Biochemist: The target is a FAS1-like dehydratase domain-containing protein from Streptomyces: MTERPAPPPPAAPPTVLRCGPYALDRERIAAFAAALGDPHPAYTDPAAARALGHPDTLAPPTYLATLAAHAEDQLLGAWDDFTTDGAVHRSQSLRHARPAHAGDTLHATVRLAGATTLADRRLLTVECAFHDADGLWVATTTSSLLCPATAPRPGRRPLDPTGSEHP

The starting binder is a nanobody, numbered sequentially along its chain: QVQLVESGGGLVQPGGSLRLSCAASRSISSFFFIGWYRQAPGKERESVASHLVYGGAIYADSVKGRFTISRDNAKNTVYLQMNSLKPEDTAVYYCTTYDRSTGELSWGQGTQVTVSS

Structural biologist: Every structure and every effect on binding here comes from computation, not experiment.

Biochemist: True or false: Ser30Gln + Ile58Val + Leu105Ile, one mutation in each binder CDR, strengthens predicted binding.

Structural biologist: The starting design, our reference, has no reliable pose, so the old residues' contacts are unknown. False; predicted binding gets weaker. The variant has no reliable pose either.

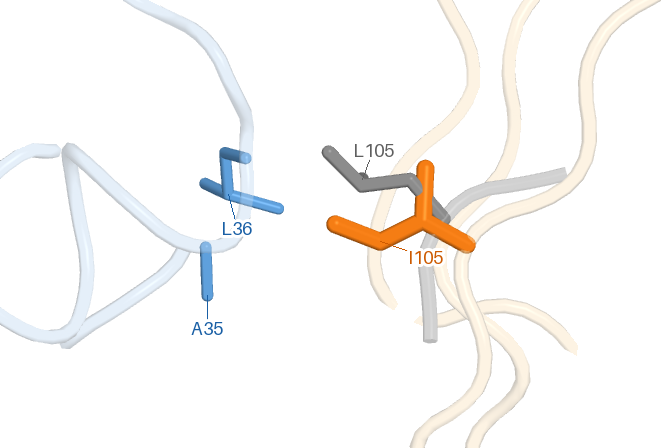
Leu105Ile near target Ala35 and Leu36, with the old binder laid onto the new pose, the old side chain gray, the new one orange and target residues blue. These views use one predicted model apiece and draw its polar contacts as dashes; the text follows the consensus of the predictions, so the two can differ.

Biochemist: What does Val53Leu, in CDR2, do to predicted affinity?

Structural biologist: Val53 has no known partners. Nothing meaningful; predicted affinity holds steady, and the pose stays uncertain with the longer side chain.

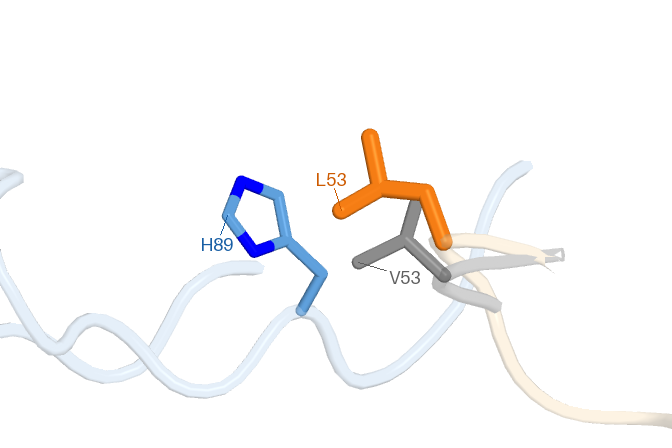
Val53Leu near target His89.

Biochemist: Hypothetically, would Phe32Trp + Val53Thr + Ile58Val make binding worse or better?

Structural biologist: These CDR1 and CDR2 residues also lack assignable contacts. Worse, by prediction. No dependable pose emerges to explain why.

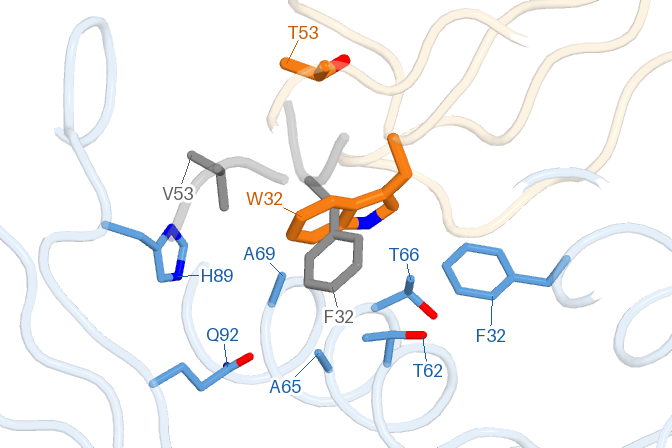
Phe32Trp and Val53Thr near target Phe32, Thr66, Ala69 and His89.

Biochemist: Does Ser29Tyr + Phe32Gln + Tyr54Ser make a weaker binder?

Structural biologist: Again, the original contacts are unknown. Yes, it is predicted to be weaker. The pose remains unresolved, and no single mutation can be blamed.

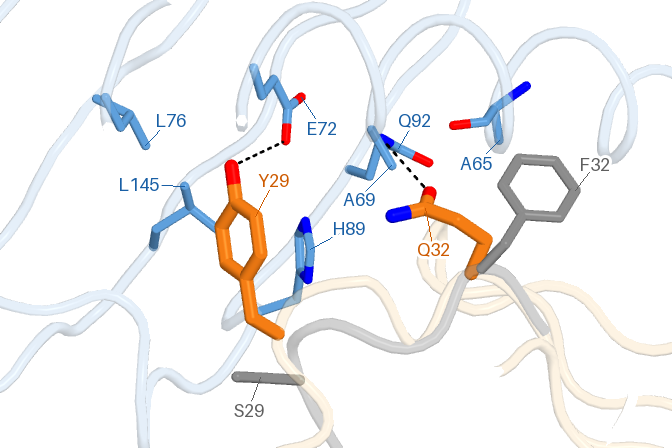
Ser29Tyr and Phe32Gln near target Ala69, Glu72 and His89, with the old binder laid onto the new pose.

Biochemist: True or false: Gly103Phe, in CDR3, strengthens predicted binding.

Structural biologist: Gly103 has no side chain or established contact. True, predicted binding improves greatly, and this becomes the reference. A credible pose appears, with Phe103 against target Tyr22, Thr66, Leu67 and His70. The ring probably anchors the loop by burying surface that glycine cannot cover.

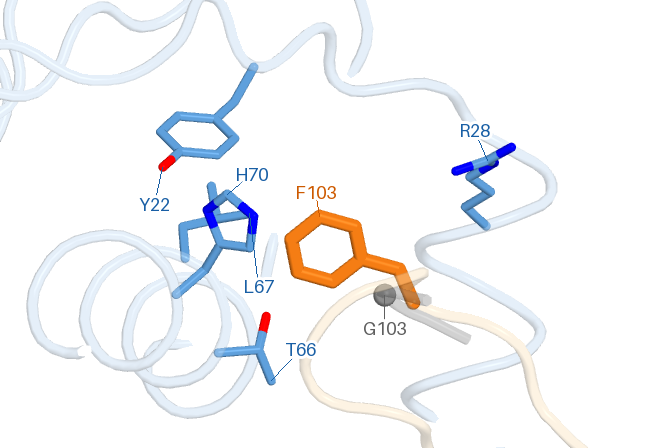
Gly103Phe near target Tyr22, Thr66, Leu67 and His70.

Biochemist: What does Ser27Ile + Phe33Leu + Tyr98Met do to affinity?

Structural biologist: In CDR1, Ser27 grazes target Asp85, and Phe33 rests on target Phe32, Ala35 and Leu36. In CDR3, Tyr98 meets target Phe32 and Thr66. Predicted affinity drops sharply, and the pose becomes uncertain. Removing two rings from one hydrophobic patch may be responsible, though neither change is isolated.

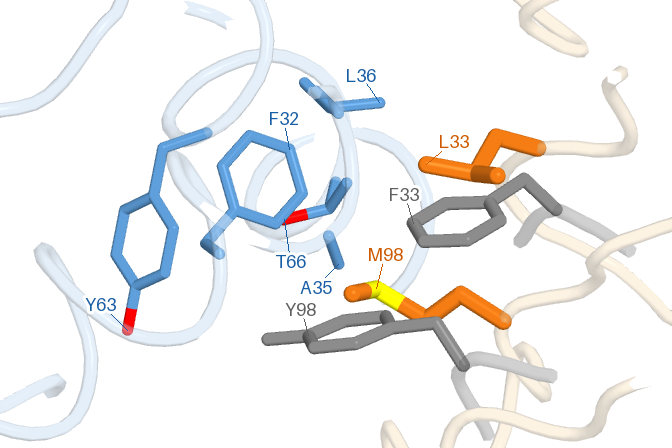
Phe33Leu and Tyr98Met near target Phe32, Ala35, Leu36 and Thr66.

Biochemist: Hypothetically, would Ser50Tyr, in CDR2, make binding worse or better?

Structural biologist: Ser50 only brushes target Ala35 and Leu36. Much worse, in the prediction. Tyr50 presses against both and hydrogen-bonds to the Ala35 backbone, but binder Phe33 loses Ala35 and binder Ile58 loses Leu36. The bulky ring seems to displace its neighbours, costing more than its own contacts repay.

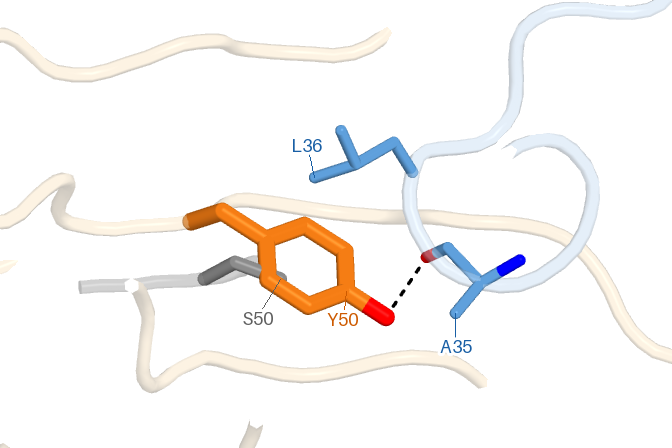
Ser50Tyr near target Ala35 and Leu36.

Biochemist: Does Val53Gly + Tyr98Leu make a weaker binder?

Structural biologist: Val53 scarcely reaches target Ala87, while Tyr98 lies against target Phe32 and Thr66. Yes, far weaker as modelled, with no trustworthy pose. Glycine might loosen CDR2, but its effect can't be separated from leucine's.

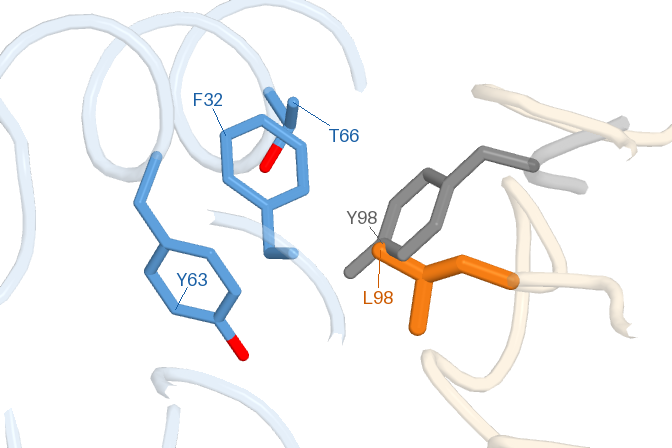
Tyr98Leu near target Phe32, Tyr63 and Thr66.

Biochemist: True or false: Phe33Ile + Tyr54Phe strengthens predicted binding.

Structural biologist: Phe33 covers target Phe32, Ala35 and Leu36, and Tyr54 touches target Ala69 and His89. True, predicted binding improves, and both mutations enter the reference. Ile33 keeps the same partners, while Phe54 meets Ala65 and His89. Binder Ser50 gains a hydrogen bond to the Leu36 backbone, Leu52 reaches Leu36, and Tyr98 reaches Ala35. Trimmer side chains may let the binder settle closer, though the credit belongs to the pair.

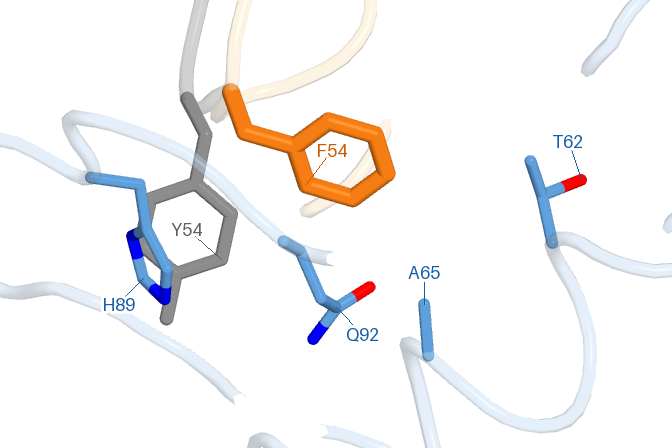
Tyr54Phe near target Ala65 and His89, with the old binder laid onto the new pose.

Biochemist: What does Phe32Ala do to affinity?

Structural biologist: The binder's Phe32 spans the target's Phe32, Ala65, Thr66 and Ala69. Predicted affinity falls steeply, and no convincing pose remains. Small side chains on a target helix leave room for a ring, which a methyl group presumably cannot fill.

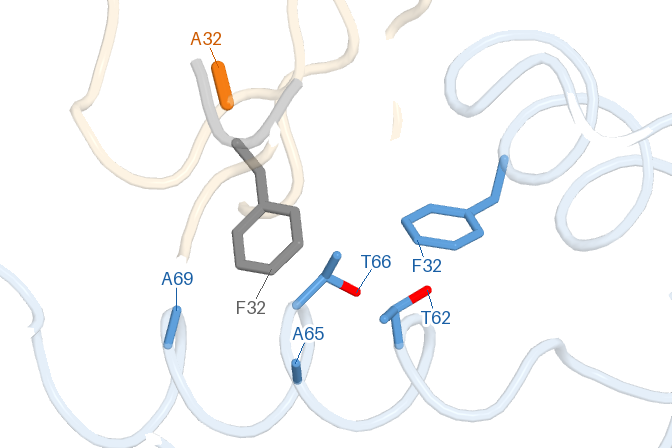
Phe32Ala near target Phe32, Ala65, Thr66 and Ala69, with the variant laid onto the earlier design's pose.

Biochemist: Hypothetically, would Phe54Leu make binding worse or better?

Structural biologist: Phe54 sits against target Ala65 and His89. Neither, by prediction, so the reference keeps phenylalanine. Leu54 touches His89 and Gln92, suggesting that a nonpolar side chain serves here without being aromatic.

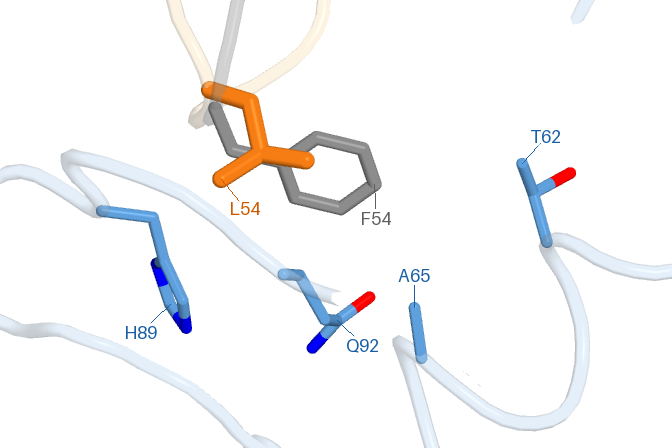
Phe54Leu near target Ala65, His89 and Gln92.

Biochemist: Does Tyr98Pro + Phe103Asp make a weaker binder?

Structural biologist: Tyr98 contacts target Phe32, Ala35 and Thr66, and Phe103 contacts Tyr22, Thr66, Leu67 and His70. Yes, it is expected to be far weaker, and the pose is lost. Proline may distort CDR3, and aspartate puts a charge where a ring was packed; either could suffice.

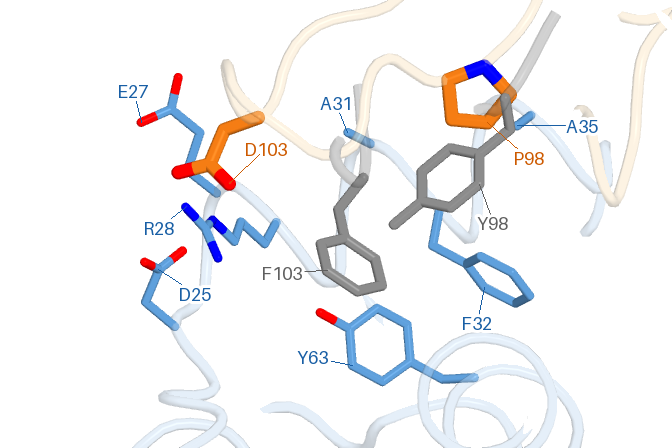
Tyr98Pro and Phe103Asp near target Arg28, Phe32 and Tyr63, with the variant laid onto the earlier design's pose.

Biochemist: True or false: Phe32Gln + Ile33Leu + Phe54Trp strengthens predicted binding.

Structural biologist: Binder Phe32 and Ile33 share target Phe32 and its surrounding helices, while Phe54 meets target Ala65 and His89. False; predicted binding gets much weaker, without a reliable pose. Given the alanine result, losing the ring at position 32 is a plausible cause, but the other mutations may contribute.

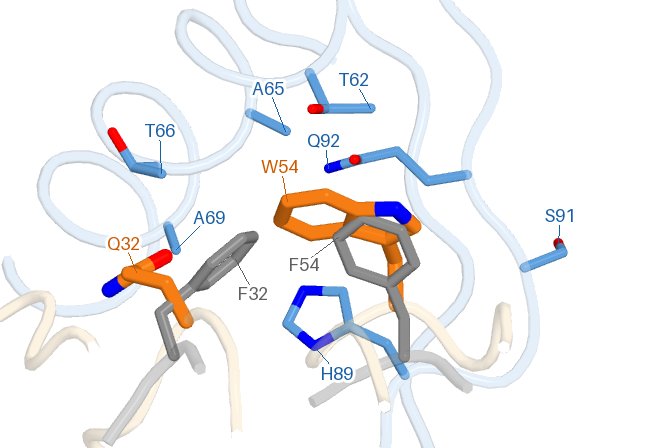
Phe54Trp and Phe32Gln near target Ala65, Thr66, Ala69 and His89.

Biochemist: What does Ile58Asn do to affinity?

Structural biologist: Ile58, in CDR2, leans on target Leu36. It raises predicted affinity, giving a new reference. Asn58 makes no persistent target contact, so the contacts don't explain the gain. A polar group may simply suit an exposed position.

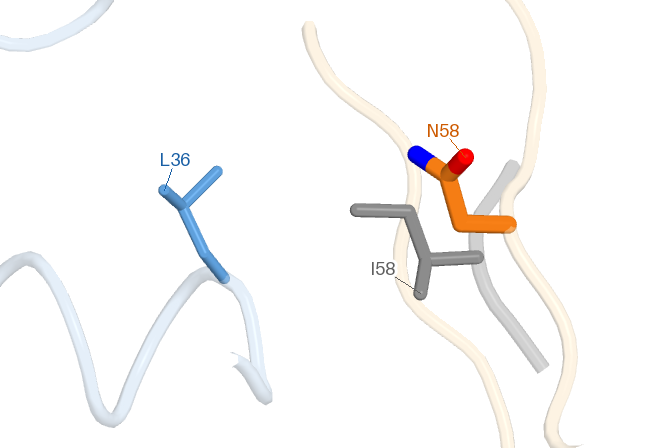
Ile58Asn near target Leu36.

Biochemist: Hypothetically, would Phe32Trp + Val53Ile + Tyr98Leu make binding worse or better?

Structural biologist: Binder Phe32 covers target Phe32, Ala65, Thr66 and Ala69; Val53 skims His89; Tyr98 meets target Phe32, Ala35 and Thr66. Better, by prediction, and all three are kept. The pose shifts: Trp32 rests on Thr66 and Ala69, Leu98 on target Ala31, Phe32 and Ala35, and Ile53 has no lasting contact. Binder Leu52 trades Leu36 for target Phe32, Phe54 gains Ala69, Arg100 loses it, and Ser101 forms a backbone hydrogen bond to target Arg28.

Trp32 and Leu98 each appeared in a variant predicted to be weaker, so their value probably depends on their neighbours.

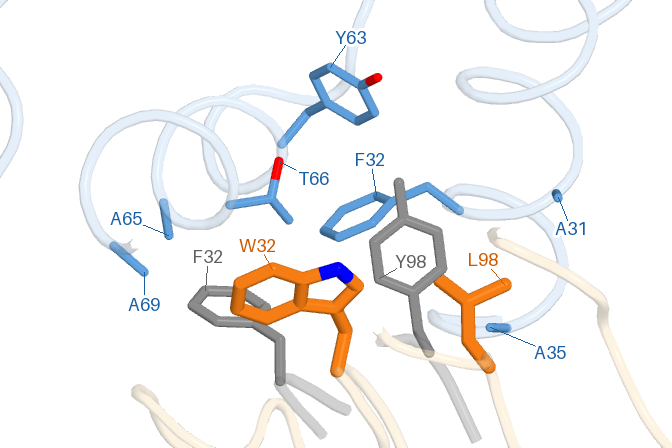
Tyr98Leu and Phe32Trp near target Ala31, Phe32, Ala35, Thr66 and Ala69.

Biochemist: Which design is best overall?

Structural biologist: That last variant, which has a confidently modelled interface and is predicted to bind far better than the start: QVQLVESGGGLVQPGGSLRLSCAASRSISSFWIIGWYRQAPGKERESVASHLIFGGANYADSVKGRFTISRDNAKNTVYLQMNSLKPEDTAVYYCTTLDRSTFELSWGQGTQVTVSS

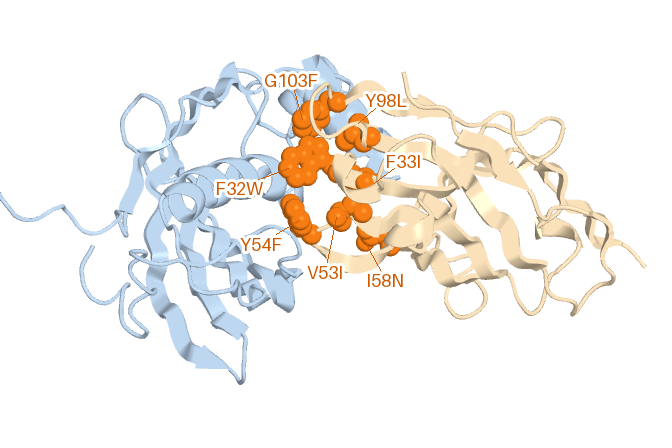
The whole final complex, with the target pale blue, the binder pale orange and side chains that differ from the start as orange spheres.

Biochemist: What does this target want from a binder?

Structural biologist: The predictions favor nonpolar coverage of two helical stretches, target Arg28 to Leu36 and Thr62 to Ala69. They favor rings at two binder positions: Phe103, finally against target Arg28, Tyr63 and Thr66, and phenylalanine or tryptophan at 32, over Thr66 and Ala69. Aliphatic Ile33, Leu52 and Leu98 surround target Phe32, Leu105 covers Ala35, and phenylalanine or leucine at 54 meets His89.

Hydrogen bonds complete the modelled interface: binder Ser50 to the Leu36 backbone, framework Tyr37 to the Ala34 backbone, and Ser101 to Arg28. The predictions favor keeping 50 small and prefer asparagine to isoleucine at 58. They argue against bulk at 50, shrinking 32 and giving up the ring at 103.